The target was a KTSC domain-containing protein from Bacteroidota.

Target sequence: MIQMRRKRLTNKNKIYTPGSETTISLNYSPVSEVLEVEFTGGKIYHYLHVRPEVWEDYKTEVRMGGSSGAFVNARIKPFYDPVRLE

Starting antibody Fv, with heavy (HC) and light (LC) chains each numbered sequentially: VH: QVQLVQSGAEVKKPGASVKVSCKASGYGSLKENMNWVRQAPRQGLEWMGMIQPYDGLTRYAQKFKDRVTMTRDTSTSTVYMELSSLRSEDTAVYYCARDSPVTREGNAIVYWGQGTLVTVSS VL: DIVMTQTPLSLSVTPGQPASISCRSSESLVSPDGGTYLYWYLHKPGQPPQLLIYLVSNRFSGVPDRFSGSGSGTDFTLKISRVEAEDVGVYYCMQSAQGRNTFGGGTKVEIK

Structure prediction before any mutation:
């Protein structure tokens, strides 16, 4: 039996962050409440149980010209355990 | 300029709880996490946990996770740390300590409160 | 939680001489973004701790250039090129690589 690997989210909600030294792209699934972060180090992580309000805050920060790296380091990494995609 | 002012010293008996407050004043971002760090007599610094004042999320050191609760009151710019089931080894100075940006995207603990002595004695 | 081990526990240094403090982590401090989240603090009696070095080797604002940090992965060093009387205190490394911070046990630096 082949064990299913966690897959990247579909591109429906994906946002690129070209101005960030920390992140390449962000994505979110409101159904599963999964935040997907692609880091500049080449790794992709899922953060589970991230409520839609946190995703709305993240989108707002990025769209208003704020720092994606500052947000992930202040609001995400400290409080959510990452699940790495392979 | 950020200033962190903590509540005064407390004396408690074993088995009791203590709640220490930390009020932020001056300019500051509500997005920056507040840490709690303690130092027992003749011991080193020990990180206890943090709270994000904006949304109230917390993360605790494994040692304290069953006894510590961190909360905030955004209307007064105040965070609280409550430690329950006190033991004599909890006698320590307790600091609140706030993250600040040191790069565009990175933070470090920069601002510290004055410390609160909590003495636990029978 | 990641364990941070400092050596030595104490140093007694002749004024003007160098000092070197080692910090070793139980796990790599390289985070998903490729950064290494290792910090150095100085705690003087009667004062709150103060930040010296962030992200391995960067001096915080106002920190003299006699302080330098280096290292990678799990092994890190703080050096003071010429110890002065104002440098007396307890030095701590700290990591923040994965959401739960931990301090090293501390290294007391004294002038002999």
């Amino acid at each position: 039996m082949i064990q299913m690997r966690r897959k990247r989210l579909t591109n429906k909600n994906k946002i690129y962050t070209p101005g960030s030294e920390t992140t390449i792209s962000l994505n979110y699934s409101p159904v599963s409440e999964v935040l997907e972060v692609e880091f500049t180090g080449g790794k992709i992580y899922h953060y589970l149980h991230v409520r839609p309000e946190v995703w709305e805050d993240y989108k707002t920060e990025v769209r208003m010209g704020g720092s994606s790296g500052a947000f992930v380091n202040a609001r995400i990494k400290p409080f959510y355990d990452p699940v790495r995609l392979e | 300029q950020v200033q962190l002012v903590q509540s005064g010293a407390e004396v408690k008996k074993p088995g009791a709880s203590v709640k220490v407050s930390c009020k932020a004043s001056g300019y500051g971002s509500l997005k920056e996490n507040m840490n709690w760090v303690r130092q027992a007599p003749r011991q080193g610094l020990e990180w206890m946990g943090m709270i994000q004042p904006y949304d109230g999320l917390t993360r605790y050191a494994q040692k304290f996770k069953d006894r510590v609760t961190m909360t905030r009151d955004t209307s007064t710019s105040t965070v609280y740390m409550e430690l329950s089931s006190l033991r004599s080894e909890d006698t320590a100075v307790y600091y609140c300590a706030r993250d600040s940006p040191v790069t565009r995207e990175g933070n470090a603990i920069v601002y510290w409160g004055q410390g609160t002595l909590v003495t636990v004695s029978s | 939680d990641i364990v941070m081990t400092q050596t030595p526990l104490s140093l007694s240094v002749t004024p003007g001489q160098p000092a070197s403090i080692s910090c070793r982590s139980s796990e790599s401090l390289v985070s998903p973004d490729g950064g290494t989240y290792l910090y150095w603090y100085l705690h003087k009696p009667g004062q709150p701790p103060q930040l010296l070095i962030y992200l391995v080797s960067n001096r915080f604002s106002g920190v003299p250039d006699r302080f330098s940090g280096s290292g990678s992965g799990t092994d890190f060093t703080l050096k003071i090129s010429r110890v002065e009387a104002e440098d007396v205190g307890v030095y701590y490394c700290m990591q923040s690589a994965q959401g739960r911070n931990t301090f090293g046990g501390g290294t007391k630096v004294e002038i002999k």

All structures and effects on binding described here were computed predictions, plausible but not measured.

The first step combined LC S96T and LC Q98T in CDR-L3. LC Ser96 had no stable target contact, and LC Gln98 only grazed target Lys77. The variant was predicted to gain affinity over the starting design and became the reference, the design on which subsequent substitutions were made and judged. Neither threonine formed a new contact, leaving the gain unexplained and attributable only to the pair.

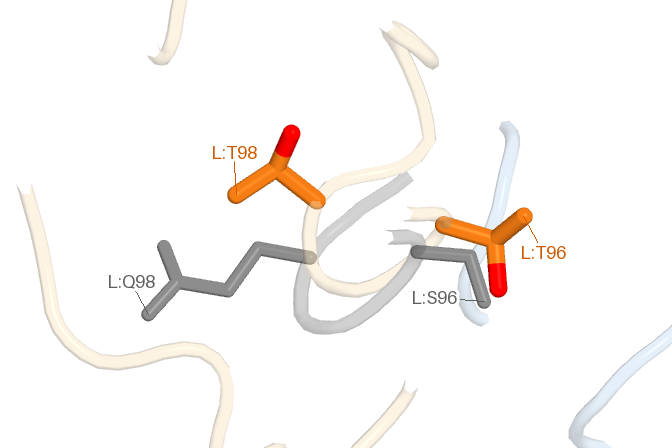
LC S96T and Q98T are shown with old side chains gray and new ones orange; target residues, blue in other close-ups, are too distant to appear. In every panel, a dashed line is a polar contact in that particular model; a bond that most other predictions lack is treated as absent in the text.

The second step, LC P32A, replaced a CDR-L1 proline that rested against target Phe39, Tyr45 and Pro82. When introduced into the reference, it had little effect on predicted binding and was not retained. Alanine kept both aromatic contacts but lost Pro82, a loss perhaps offset by a new hydrogen bond from LC Tyr37 to target Lys77.

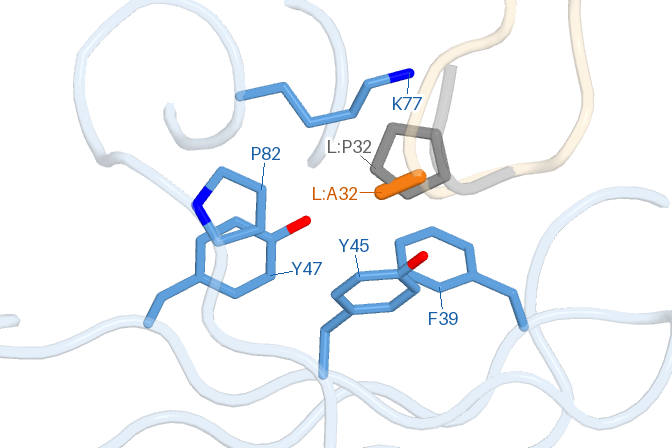
LC P32A is shown with target Phe39, Tyr45, Lys77 and Pro82.

Next, LC D33G removed a CDR-L1 aspartate that lay against target Thr22, Phe39 and Lys77 and formed a salt bridge with the lysine. Modelled binding came out stronger, and this variant became the reference. Glycine merely brushed target Phe39, while the LC Pro32 backbone gained a hydrogen bond to target Lys77. HC Glu105 lost its bonds to target Ser20 and the Thr22 backbone. Glycine's flexibility may have let the loop engage the lysine through its main chain, outweighing these losses.

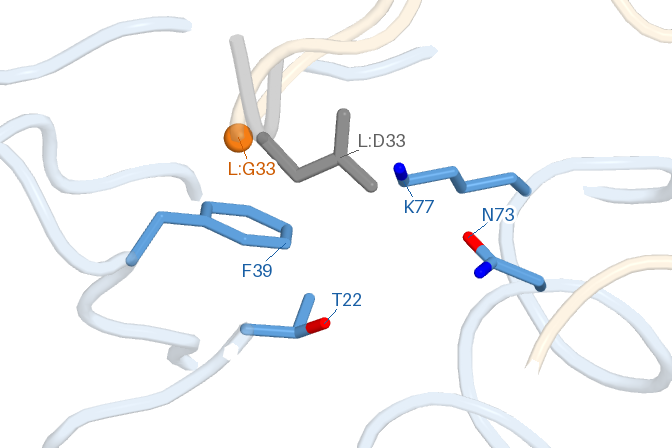
LC D33G is shown with target Thr22, Phe39, Asn73 and Lys77.

HC Q52F changed a CDR-H2 glutamine in contact with target Arg75 and Phe79. Its computed effect was strongly detrimental, and the reference stood. Phenylalanine touched the same residues, so the contacts did not explain the drop; a rigid, nonpolar ring may have fitted less well than a flexible amide.

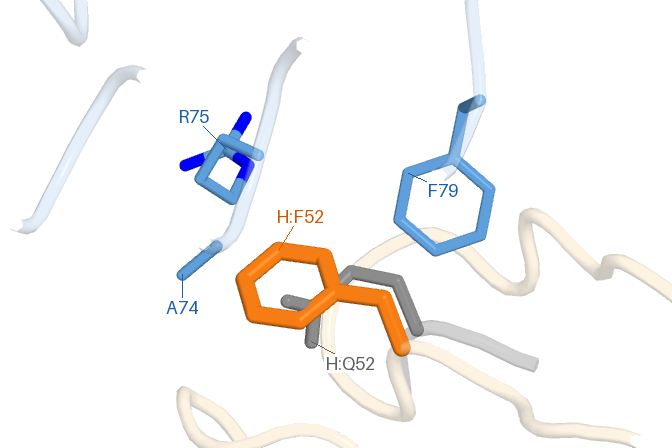
HC Q52F is shown with target Ala74, Arg75 and Phe79.

In CDR-H1, HC K31N replaced a lysine that only skimmed target Glu61 in the reference. When it was applied, predicted binding went down, so lysine was kept. Asparagine lay against target Arg75 and hydrogen-bonded to it, and HC Glu105 gained a bond to the target Gly69 backbone, but HC Arg59 lost its bond to the target Phe79 backbone. That loss, or the removal of positive charge near Glu61, may have dominated.

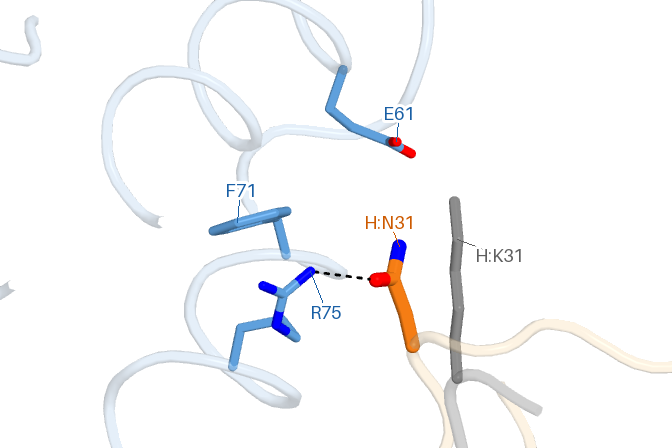
HC K31N is shown with target Glu61, Phe71 and Arg75.

The sixth step, HC Y54S, exchanged a CDR-H2 tyrosine in marginal contact with target Asp57 and Arg75. The variant was predicted to lose affinity and was set aside. Serine hydrogen-bonded to Arg75, and HC Glu105 regained its bond to target Ser20. These additions did not account for the loss, although serine may have been too small to cover this patch.

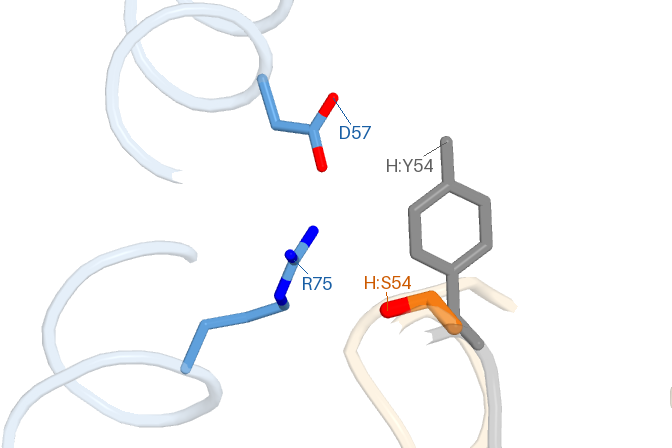
HC Y54S is shown with target Asp57 and Arg75.

HC R59K altered a CDR-H2 arginine that leaned on target Phe79, hydrogen-bonded to its backbone and formed a salt bridge with target Asp81. Introduced into the reference, it impaired modelled binding and was dropped. Lysine still touched Phe79 and bonded to the target Pro78 backbone instead, but the salt bridge disappeared. New hydrogen bonds from HC Arg104 and HC Glu105 to target Ser67 and Gly69, respectively, apparently did not compensate. Arginine's broad guanidinium group probably spanned backbone and carboxylate in a way that a single amine could not.

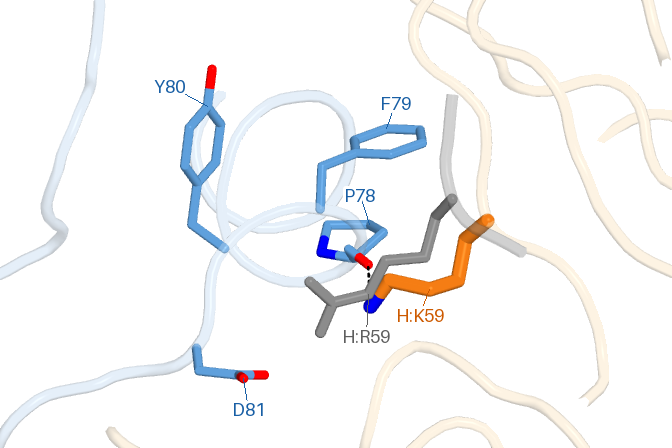
HC R59K is shown with target Pro78, Phe79, Tyr80 and Asp81.

In CDR-H3, HC G106Q added a side chain where glycine had made no persistent target contact. Predicted binding came out stronger than for the reference, and the substitution was carried forward. Glutamine made only glancing contact with target Asn73, hardly enough to explain the gain; it may also have restricted the loop's flexibility.

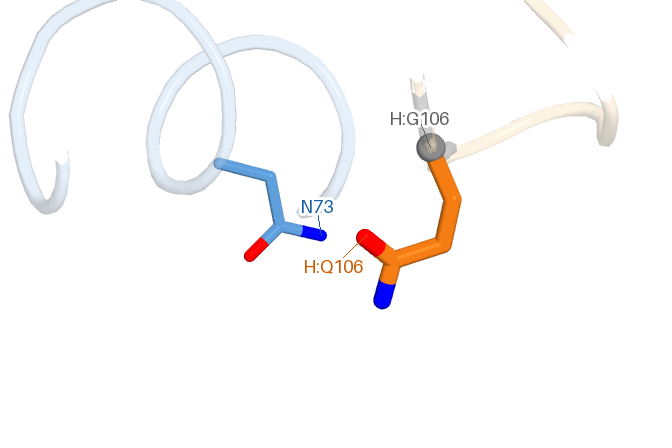
HC G106Q is shown with target Asn73.

The ninth step, HC R59T, replaced the arginine that now bonded to the backbones of both target Pro78 and Phe79 while pairing with Asp81. The predicted effect was severely detrimental, and arginine stayed. The variant could not be placed reliably on the target, plausibly because threonine lacked the reach and charge for those interactions.

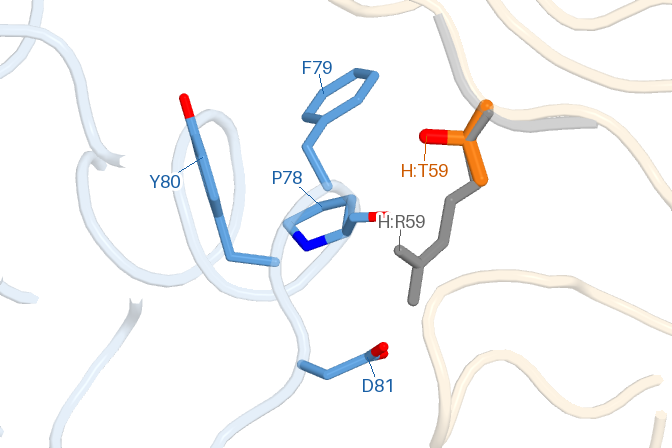
HC R59T is overlaid on the reference pose beside target Pro78, Phe79 and Asp81.

LC Y37N shortened a CDR-L1 residue that hydrogen-bonded to target Asn73 and Lys77. With it applied, computed binding stayed roughly flat, and the reference was unchanged. Asparagine made no lasting contact, and LC Ser31 also lost its bond to target Lys77, suggesting that these bonds contributed little net affinity.

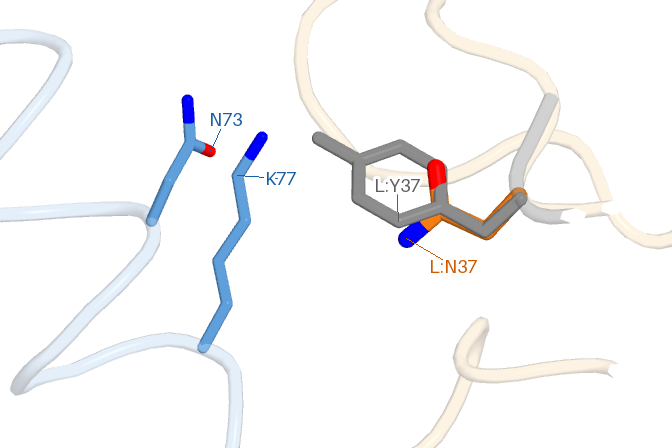
LC Y37N is shown with target Asn73 and Lys77.

HC N33D placed a carboxylate in CDR-H1, where asparagine had hydrogen-bonded to the target Ala74 backbone and contacted Phe79. The variant was expected to lose much of its affinity and was not kept. No dependable binding mode emerged. Aspartate is similar in size but cannot donate a hydrogen bond to a backbone carbonyl, and its charge was probably costly beside the aromatic ring.

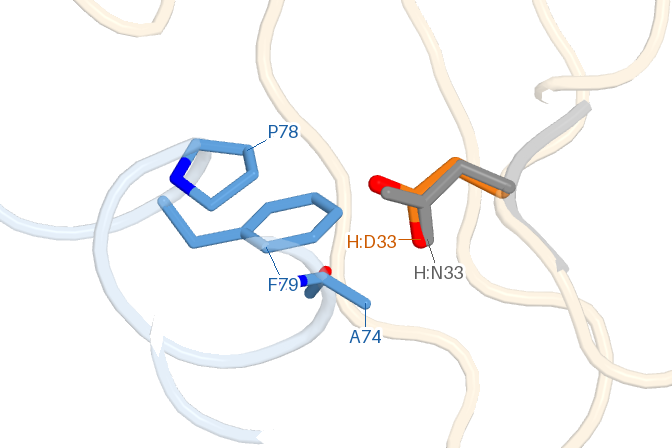
HC N33D is overlaid on the reference pose beside target Ala74, Pro78 and Phe79.

The twelfth step, HC Y54N, replaced the CDR-H2 tyrosine, which in this reference rested on target Arg75. Its introduction had no appreciable effect on predicted binding, and tyrosine was retained. Asparagine only grazed Arg75, and LC Tyr37 lost its bond to target Lys77. The ring thus seemed dispensable, with an amide perhaps covering enough surface where the smaller serine had not.

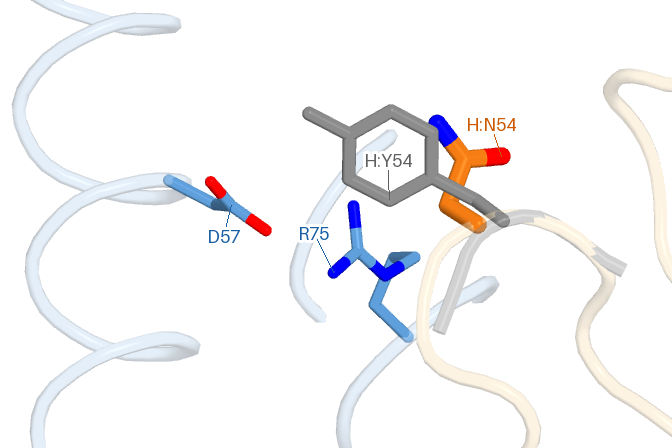
HC Y54N is shown with target Asp57 and Arg75.

HC Q52W and HC R59W were then made together. The glutamine had contacted target Arg75 and Phe79, and the arginine had held target Pro78, Phe79 and Asp81. Modelled binding came out far weaker than for the reference, and neither was kept. The antibody adopted a different pose, with HC Trp52 against target Phe39, Lys77 and Pro82, and HC Trp59 hydrogen-bonded to target Thr22. The original arrangement probably could not accommodate both indoles, although their effects were not separated.

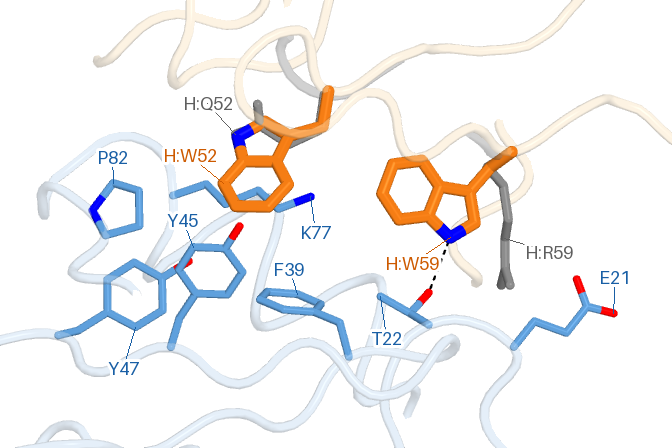
HC Q52W and R59W are shown with the reference overlaid on the variant's pose, near target Thr22, Phe39, Lys77 and Pro82.

The fourteenth step paired HC R59I with HC Q106P, replacing the same arginine and the glutamine that brushed target Asn73. The joint effect on predicted binding was strongly detrimental, and the reference stood. No reliable complex was obtained. Losing arginine may have sufficed, as it had with threonine, but proline could also have distorted CDR-H3.

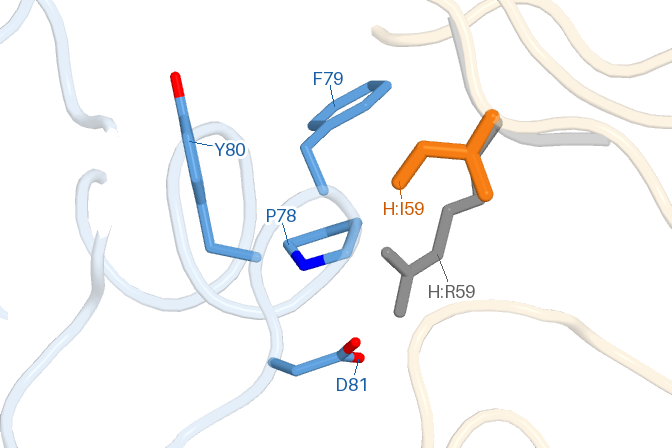
HC R59I is overlaid on the reference pose beside target Pro78, Phe79 and Asp81.

HC D55Q neutralized a CDR-H2 aspartate that formed a salt bridge with target Arg75. When it was applied, predicted binding stayed about level, and aspartate was kept. Glutamine hydrogen-bonded to target Asp57 and Arg75, while HC Gln52 lost contact with Arg75 and HC Arg59 lost its bond to the target Phe79 backbone. Gains and losses presumably balanced.

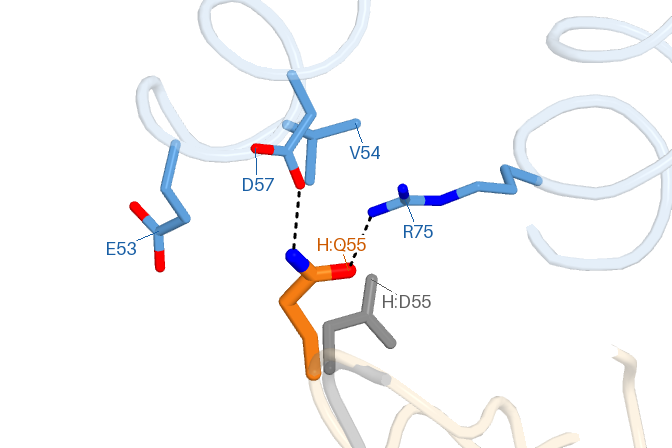
HC D55Q is shown with target Glu53, Val54, Asp57 and Arg75.

HC M50Y replaced a CDR-H2 methionine nestled against target Pro78 and Phe79. The variant was predicted to lose affinity sharply and was discarded. Its position on the target was uncertain; the larger, stiffer tyrosine likely crowded a space to which methionine could conform.

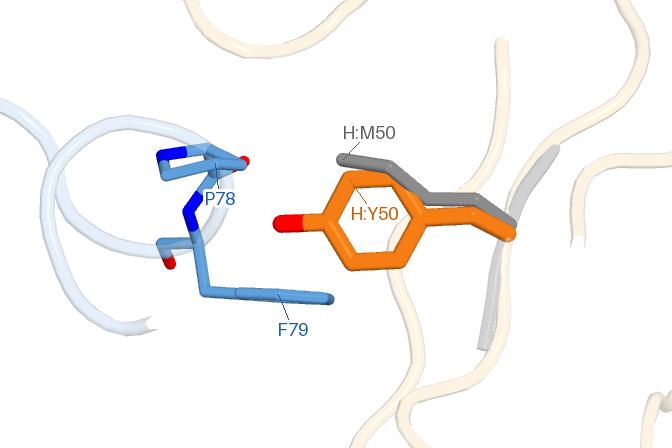
HC M50Y is overlaid on the reference pose beside target Pro78 and Phe79.

The best design in the series was the reference established at the eighth step. It carried LC D33G, LC S96T, LC Q98T and HC G106Q, had a confidently modelled interface, and was predicted to bind far better than the starting antibody.

Final sequence: VH: QVQLVQSGAEVKKPGASVKVSCKASGYGSLKENMNWVRQAPRQGLEWMGMIQPYDGLTRYAQKFKDRVTMTRDTSTSTVYMELSSLRSEDTAVYYCARDSPVTREQNAIVYWGQGTLVTVSS VL: DIVMTQTPLSLSVTPGQPASISCRSSESLVSPGGGTYLYWYLHKPGQPPQLLIYLVSNRFSGVPDRFSGSGSGTDFTLKISRVEAEDVGVYYCMQTATGRNTFGGGTKVEIK

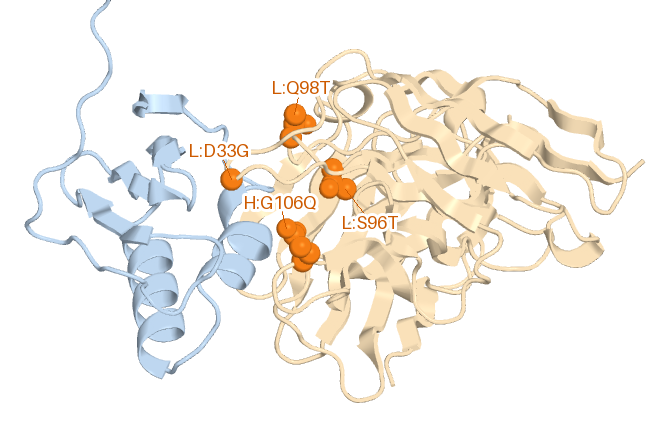
The final complex is shown with the target pale blue, the antibody pale orange and the substituted side chains as orange spheres.

Overall, the predictions favored a close HC fit around target Phe79 and its neighbors from Ala74 to Asp81. This called for a hydrogen-bond-donating amide at HC 33, flexible, hydrophobic methionine at HC 50, glutamine at HC 52, and arginine at HC 59, where even lysine fell short. Glycine at LC 33, glutamine at HC 106, lysine at HC 31 and the threonine pair in CDR-L3 were also preferred. HC Leu57 and HC Glu105 contacted the target in both the starting and final models but were never varied. LC 32, LC 37, HC 54 and HC 55 each tolerated a replacement, and new hydrogen bonds alone did not ensure better predicted binding. The models argued against aromatic bulk at HC 50 or 52, negative charge at HC 33, serine at HC 54 and every tested replacement of HC Arg59.